The target is LOB domain-containing protein 9 from Arabidopsis thaliana: MDVSRVNVKRAPCALCTTKNKRCPKKCDFAPYFPAERKGEYENAHKLFGTSNIIKMMRFASKDKQRDMLASSILMEGDAWKKDPARGGFGMIQKLKWQIELRKIYLNELKEKIKVEKEKTELRL

The starting design is a 78-residue minibinder: MSPRIVFLLYLADANLKNIRRTSDVDLAIAKFEGLKLIAAELRELARDTPDRERVERMADEFEREAKEAVERKIREAQ

Folding the sequences together gives this model.
């Protein structure tokens, strides 16, 4: 018996598992939604649905585009679990606005310090 | 159509479906505010693309449908 011929197969990817479908050896989705990320995939599935995730992935033909898209899908699903009202996109826009307000305040404070230093120097 | 625009279109659709499904009126209003932000980003991303008019029409329709869904929930809660 030649034990060297035993193939070690990866677990079915999270997408195929969620569909209750056989995961083929060269699954188009396994590199992006592996079994190890099943928890993250479940959140994305609850948000988008697996059929929509498949449709989105088909718009990305390059490996880099597919990686970026898959990451966005998984990150948004996780963010929605944590904050259903805002999700990931809404929270990012809110944080950007808060950063700009703090920049404005910082500049105002810098000008106040400059003016006070000029007043002190004139009194001397 | 870029993968970023496609992602945001499906995210807008997911928001609309969740607005329609939820019994929580305050959550529906918050999701509508989020959908308006998605629509604004869609219009910005599409501005200098061949898909501009199509994407703008889809963004307008998502906002219209989401507004109607929220208004229906407010009426049903009264």
């Amino acid at each position: 018996m030649d034990v060297s011929r035993v193939n070690v197969k990866r677990a079915p990817c999270a997408l195929c598992t969620t569909k209750n479908k056989r995961c083929p050896k060269k699954c188009d989705f396994a590199p992006y939604f592996p079994a190890e990320r099943k928890g993250e995939y479940e959140n994305a599935h609850k948000l988008f649905g697996t059929s929509n995730i498949i449709k989105m992935m088909r718009f990305a033909s390059k490996d880099k585009q597919r990686d970026m898209l898959a990451s966005s899908i998984l990150m948004e699903g996780d963010a929605w679990k944590k904050d259903p009202a805002r999700g990931g996109f809404g929270m990012i826009q809110k944080l950007k606005w808060q950063i700009e307000l703090r920049k404005i305040y910082l500049n105002e404070l810098k000008e106040k310090i400059k003016v006070e230093k000029e007043k002190t120097e004139l009194r001397l | 159509m870029s993968p970023r625009i496609v992602f945001l279109l499906y995210l807008a659709d997911a928001n609309l479906k969740n607005i329609r499904r939820t019994s929580d009126v305050d959550l529906a209003i918050a999701k509508f505010e989020g959908l308006k932000l998605i629509a604004a980003e869609l219009r910005e991303l599409a501005r200098d693309t061949p898909d501009r008019e199509r994407v703008e029409r889809m963004a307008d329709e998502f906002e219209r449908e989401a507004k109607e869904a929220v208004e229906r929930k407010i009426r049903e809660a009264q």

The site is mostly helical. Binder helix 1 lies across target residues including L47, F48, M56, F59 and L69, while helix 2 meets the target's loop at P84 and A85 and the nearby F89. All structures and binding changes here are computed, and none has been checked by experiment. Each mutant is made from, and compared with, the best design so far, called the incumbent.

Would the K31R mutant bind the target more weakly than the starting design, or more strongly?

Result: Slightly more strongly, by prediction. On helix 2, the lysine hydrogen-bonds to the backbone of target P84. Arginine keeps that bond and also rests against target W80, plausibly because its flat guanidinium group suits an aromatic ring. Binder L37 also gains contact with target F89. K31R is carried forward.

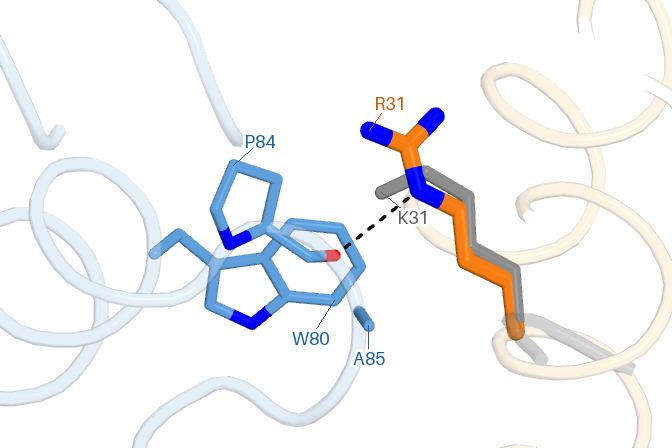
K31R beside target W80, P84 and A85, with the old side chain gray, the new one orange and target residues blue. Here and below, any dashes link polar atoms that lie close in one sampled model; the description keeps to bonds found in a majority of the models.

Is combining Y10W, A14H and R31W bad news for binding?

Result: Yes, predicted binding suffers greatly, and the incumbent stays. Beforehand, binder Y10 touches target N52, K55 and M56, A14 touches target L47, and R31 holds target W80 and P84. The mutant cannot be placed reliably, so its contacts are unknown. Crowding by three bulky rings is only a guess.

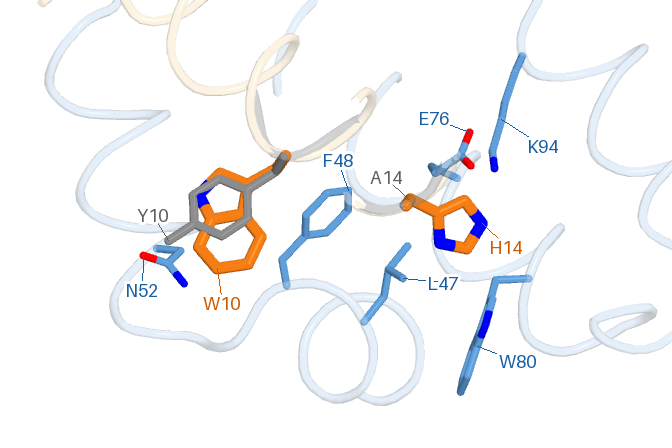
Y10W and A14H, with the old binder laid onto the new pose, near target L47, F48, N52 and W80.

Do Y10F, N15Y and R47K make the binder bind better?

Result: No, predicted binding stays about the same, and none is kept. Phenylalanine at 10 retains the tyrosine's partners. Binder Y15 touches target W80, as asparagine does, and adds a hydrogen bond to the backbone of target R86. Position 47 has no lasting contact. Binder E41 gains a salt bridge to target K96, but L8 and I38 leave target F89, so gains and losses may cancel.

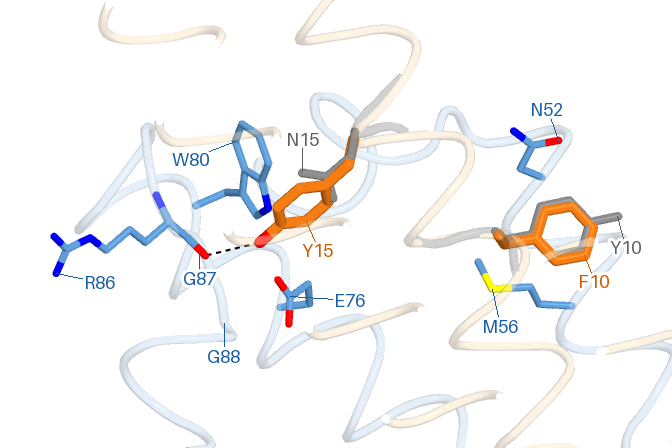
Y10F and N15Y with target N52, M56, W80 and R86.

Does the mutant with P3V, Y10F and N18R outperform the incumbent at binding?

Result: Yes, it is predicted to do slightly better, and all three are kept. Where proline touches only target A60, valine also reaches Q65 and L69. Binder F10 adds target F48, and R18 lies against target L47 and W80, where asparagine merely grazes L47. Fuller packing along helix 1 may explain the gain, though no single substitution can claim it.

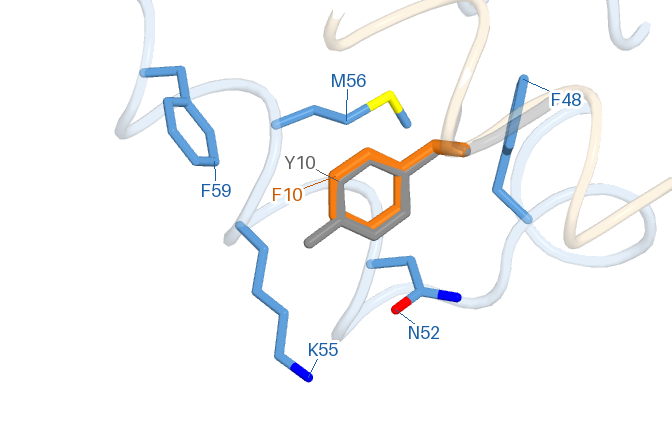
Y10F among target F48, N52, K55, M56 and F59.

Would V3P, V6A and N15Q together weaken binding or strengthen it?

Result: Weaken it, the prediction says, so the incumbent stands. Proline keeps target A60 but trades Q65 and L69 for F59. Binder A6 still touches target F59, with a smaller side chain. Binder Q15 stays on target W80 and adds a hydrogen bond to the backbone of A85, apparently too little to offset thinner packing.

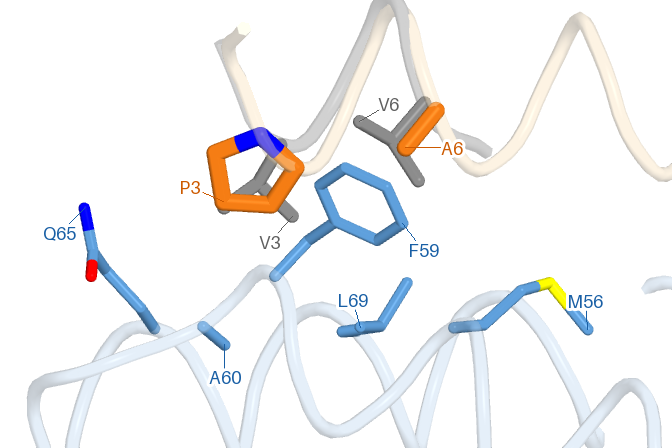
V3P and V6A near target F59, A60, Q65 and L69.

Does F10W alone spell trouble for binding?

Result: Yes, computed binding falls sharply, and F10 stays. Tryptophan keeps target N52, K55 and M56 but loses F48. Farther away, binder L8 and E41 lose target F89, and R31 loses target W80. The larger ring probably fits poorly and shifts the binder across the site.

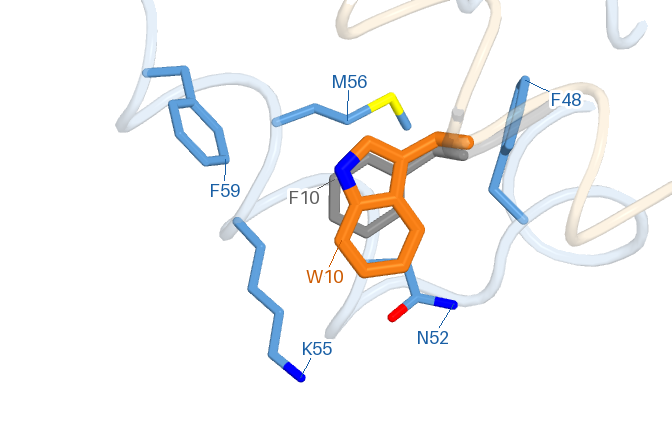
F10W with target F48, N52, K55 and M56.

Do G34T, D48N and E65Q improve binding?

Result: Yes, predicted binding goes up, and this mutant becomes the incumbent. Glycine at 34, on helix 2, has no stable contact. Threonine hydrogen-bonds to the backbone of target A85 and sits against R86. Binder positions 48, in a loop, and 65, on helix 3, make no lasting contact before or after. Threonine is therefore the likeliest contributor, although it is not tested alone.

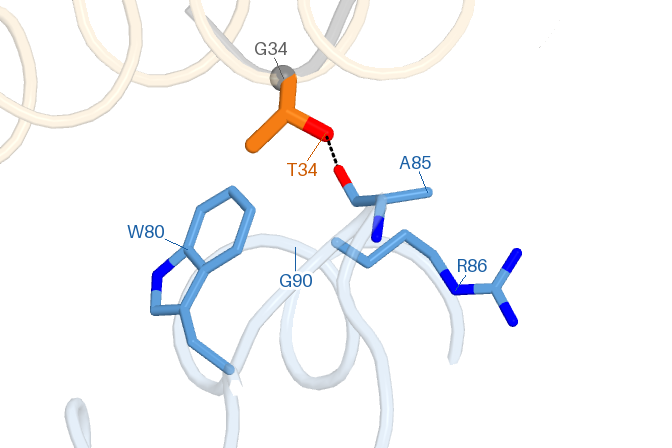
G34T beside target W80, A85, R86 and G90.

Does the mutant carrying R18S, T34N and R57E outdo the incumbent?

Result: No, they are predicted to perform alike, and nothing changes. Serine at 18 keeps target W80 but loses L47. Asparagine at 34 gives up the hydrogen bond and only brushes the target loop, while position 57 stays out of the interface. New contacts from binder V6 to target M56 and from A30 to target A85 may compensate.

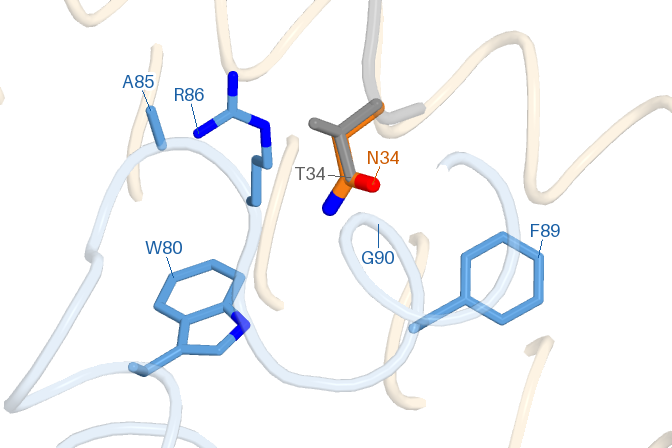
T34N near target W80, A85, R86 and F89.

Would the L37D mutant bind more weakly than the incumbent, or more strongly?

Result: More weakly, as modelled, so it is set aside. Leucine on helix 2 touches target Q93, whereas aspartate touches both F89 and Q93, and binder E41 gains a salt bridge to target K96. These contacts do not explain the loss. One possibility is the cost of stripping water from a carboxylate beside an aromatic ring.

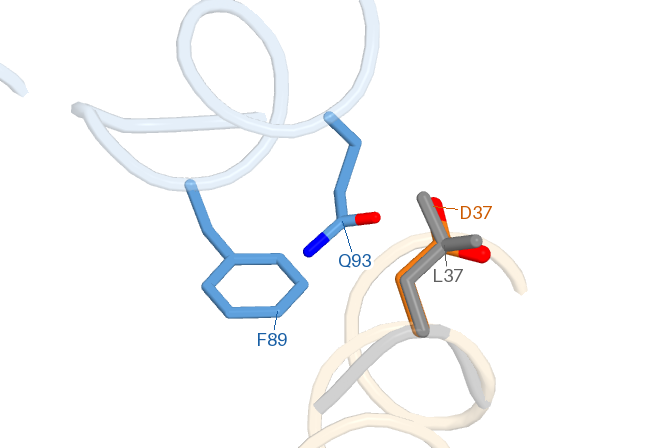
L37D with target F89 and Q93.

Is pairing N15I with L37K bad news for binding?

Result: No, modestly good news: predicted binding rises slightly, and both are carried forward. Isoleucine at 15 offers target W80 a nonpolar surface in place of an amide. Position 37 moves from target Q93 to F89, where lysine's long chain could cover the ring while leaving its charge in water. Either substitution may be responsible.

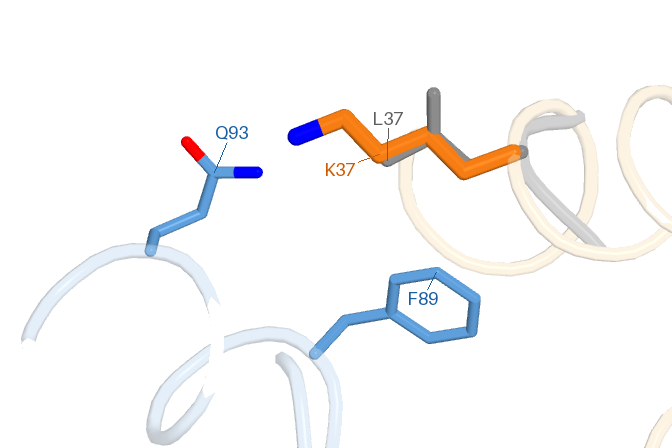
L37K with target F89 and Q93.

Do F10A, L27K and K37R tighten binding?

Result: No, the mutant is expected to bind worse and is dropped. Alanine at 10 keeps target F48 and M56 but cannot reach N52 or K55. Lysine at 27 loses the leucine's contact with target A85, and arginine at 37 only skims target R86, F89 and Q93. All three give up packing, so the blame may be shared.

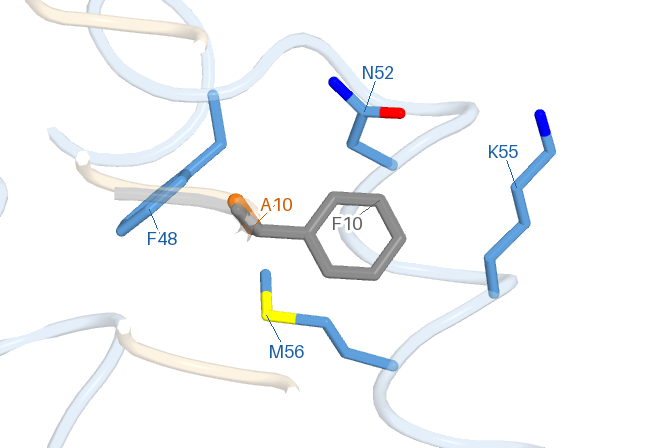
F10A among target F48, N52, K55 and M56.

Does the K67R mutant outperform the incumbent?

Result: No, their computed binding is alike, and K67 stays. Neither side chain at this helix 3 position holds a contact with the target, and the charge is unchanged. Binder I38 slips off target F89 without evident cost.

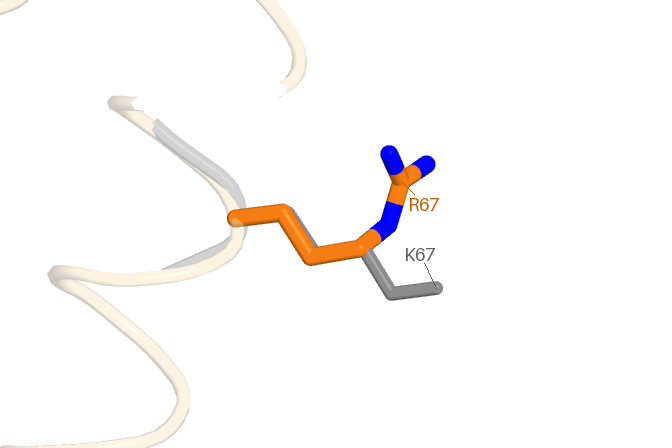
K67R, with no target residue close enough to be drawn.

Would V3P, R31L and T34H make binding weaker or stronger?

Result: Far weaker, by prediction, and none is kept. Proline at 3 loses target A60 and L69. Leucine at 31 keeps target W80 but loses A85 and the hydrogen bond to P84. Histidine at 34 bonds to the backbone of target R86 and G87 instead of A85, and binder positions 34, 37 and 38 all leave target F89. New hydrogen bonds seemingly cannot repay so many losses.

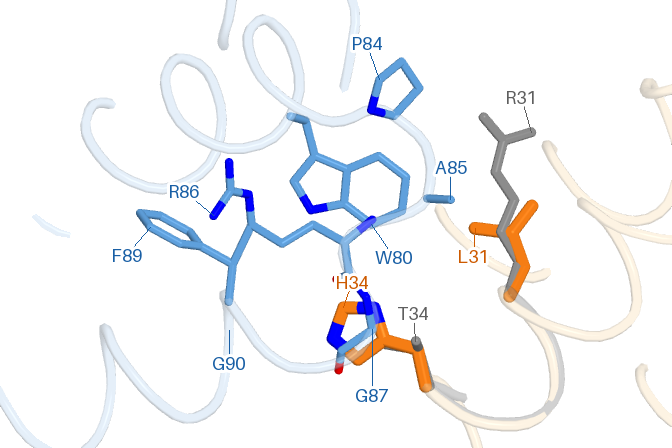
T34H and R31L near target W80, P84, A85, R86, G87 and F89.

Do F10V, T34E and E41W together hurt binding?

Result: Yes, modelled binding suffers badly, so the incumbent remains. Valine at 10 loses target K55. Glutamate at 34 loses target F89 and the bond to A85, perhaps because a carboxylate cannot donate a hydrogen as a hydroxyl can. Tryptophan at 41 reaches target G90, Q93 and K94, where glutamate only grazes F89, but this does not rescue the combination.

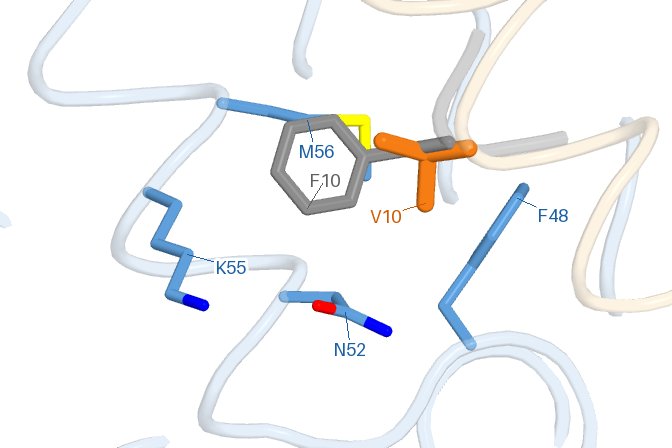
F10V with target F48, N52, K55 and M56.

Do V3F, I38T and E56N help the binder hold the target?

Result: No, predicted binding is about unchanged, and the incumbent stays. Phenylalanine at 3 keeps the valine's partners and adds target M68. Threonine at 38 hardly reaches target F89, which isoleucine rests against, and position 56 remains outside the interface. A small gain on helix 1 may balance a small loss on helix 2.

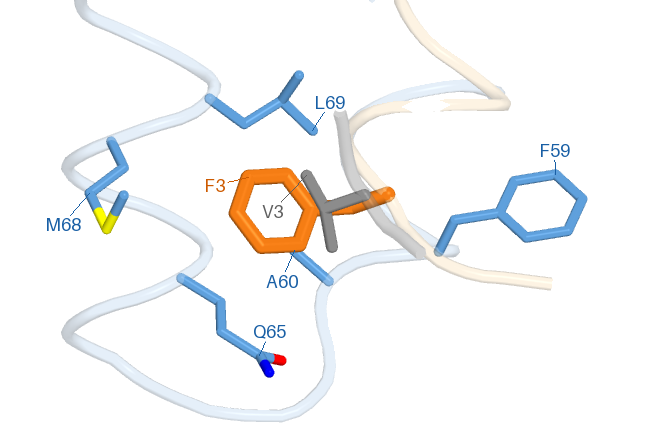
V3F beside target A60, Q65, M68 and L69.

Does V3F joined with K17T and R18I beat the incumbent?

Result: No, the two are expected to bind alike, so these are not adopted. Here binder F3 touches target Q65 and M68 but leaves A60 and L69. Threonine at 17 loses a faint contact with target N52. Isoleucine at 18 exchanges target L47 and a backbone hydrogen bond to K46 for W80. These positions appear to tolerate alternative contacts.

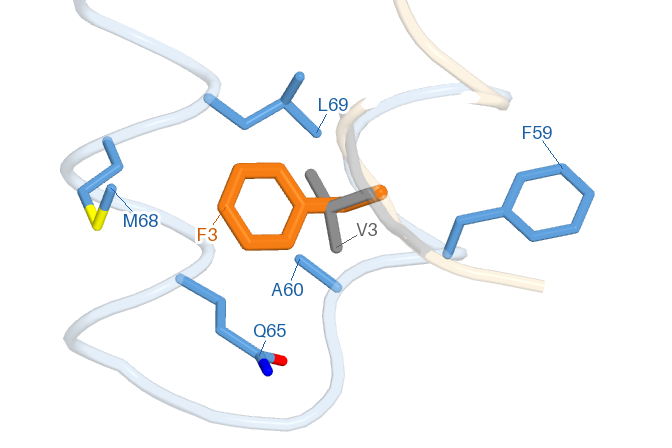
V3F near target F59, A60, Q65, M68 and L69.

Would the mutant with I15Y, R31Y and K67R bind more weakly or more strongly?

Result: More weakly, as computed, and it is discarded. Tyrosine at 15 leaves target W80 for a hydrogen bond to the backbone of G87. Tyrosine at 31 touches target P84 and A85 but loses W80 and the arginine's hydrogen bond. Since an earlier mutant tolerates Y15 and K67R alone is neutral, suspicion leans toward R31Y.

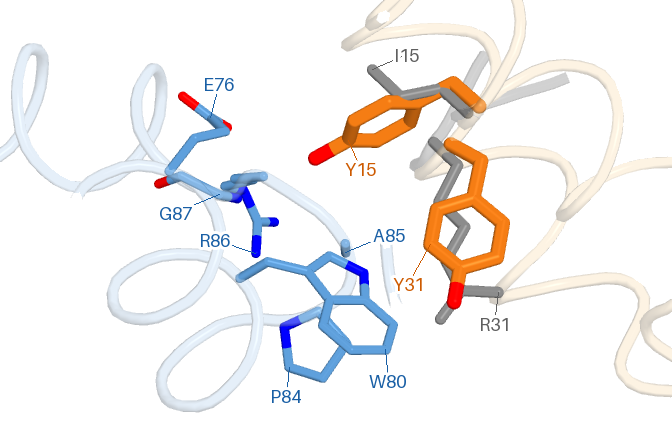
R31Y and I15Y with target W80, P84, A85 and G87.

Is T34W bad news for binding?

Result: Yes, predicted binding suffers, and T34 stays. Like threonine, tryptophan touches target W80, R86 and F89, but its hydrogen bond goes to the backbone of R86 rather than A85. Binder I38 also loses target F89. The large ring may sit less comfortably against this loop than a compact side chain.

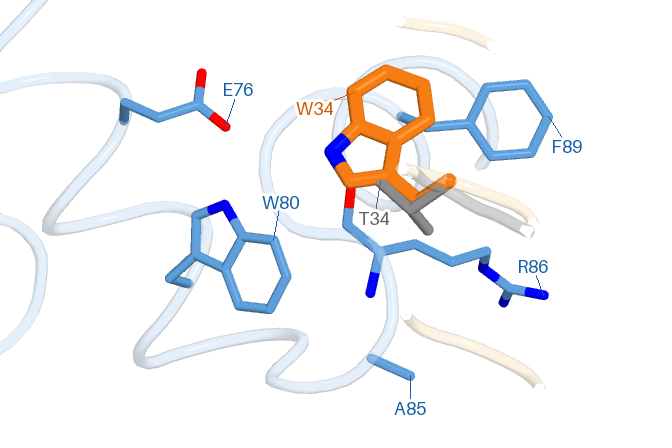
T34W among target W80, A85, R86 and F89.

Do F10Y and K67E make the binder bind better?

Result: No, modelled binding stays about the same, and neither is kept. Tyrosine meets the same target residues as phenylalanine, F48, N52, K55 and M56, which suggests that its hydroxyl matters little. Binder position 67 still makes no lasting contact after its charge is reversed.

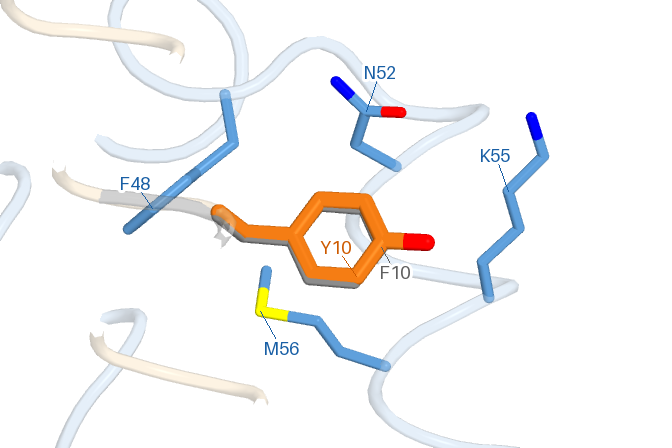
F10Y with target F48, N52, K55 and M56.

The best design overall carries P3V, Y10F, N15I, N18R, K31R, G34T, L37K, D48N and E65Q. It is predicted to bind far better than the start, and its interface is modelled with confidence.

Its sequence is: MSVRIVFLLFLADAILKRIRRTSDVDLAIARFETLKKIAAELRELARNTPDRERVERMADEFERQAKEAVERKIREAQ

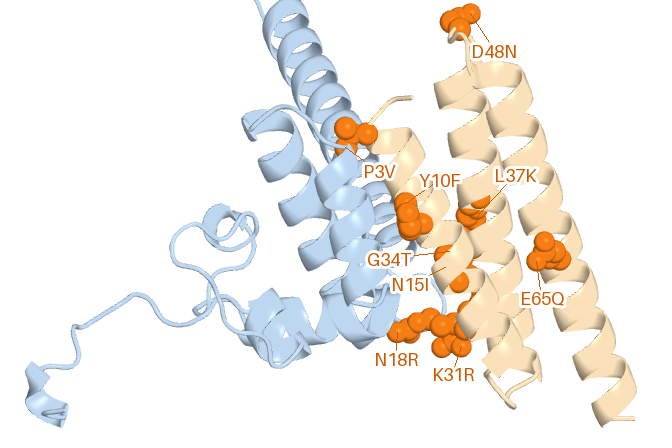
The whole final complex, with the target pale blue, the binder pale orange and side chains that differ from the start as orange spheres.

Against this target, the predictions favor a largely nonpolar face on binder helix 1. Position 10 does best with phenylalanine or tyrosine against target F48, N52, K55 and M56. Valine or phenylalanine serves at 3, isoleucine at 15 suits target W80, and 18 appears flexible. Binder F7 and L11 both touch target F48 and E76, but alternatives to them are untested.

On helix 2, the predictions favor side chains that both pack and hydrogen-bond to the target loop's backbone: arginine at 31, bridging target W80 and P84, and a compact polar residue at 34, where threonine bonds to target A85. Lysine at 37 and isoleucine at 38 lie on target F89.

The clearest things to avoid, each predicted to weaken binding alone, are tryptophan at binder positions 10 or 34 and aspartate at 37. Combined substitutions also caution, less firmly, against proline at 3, small residues at 10, leucine or aromatic rings at 31, and histidine or glutamate at 34.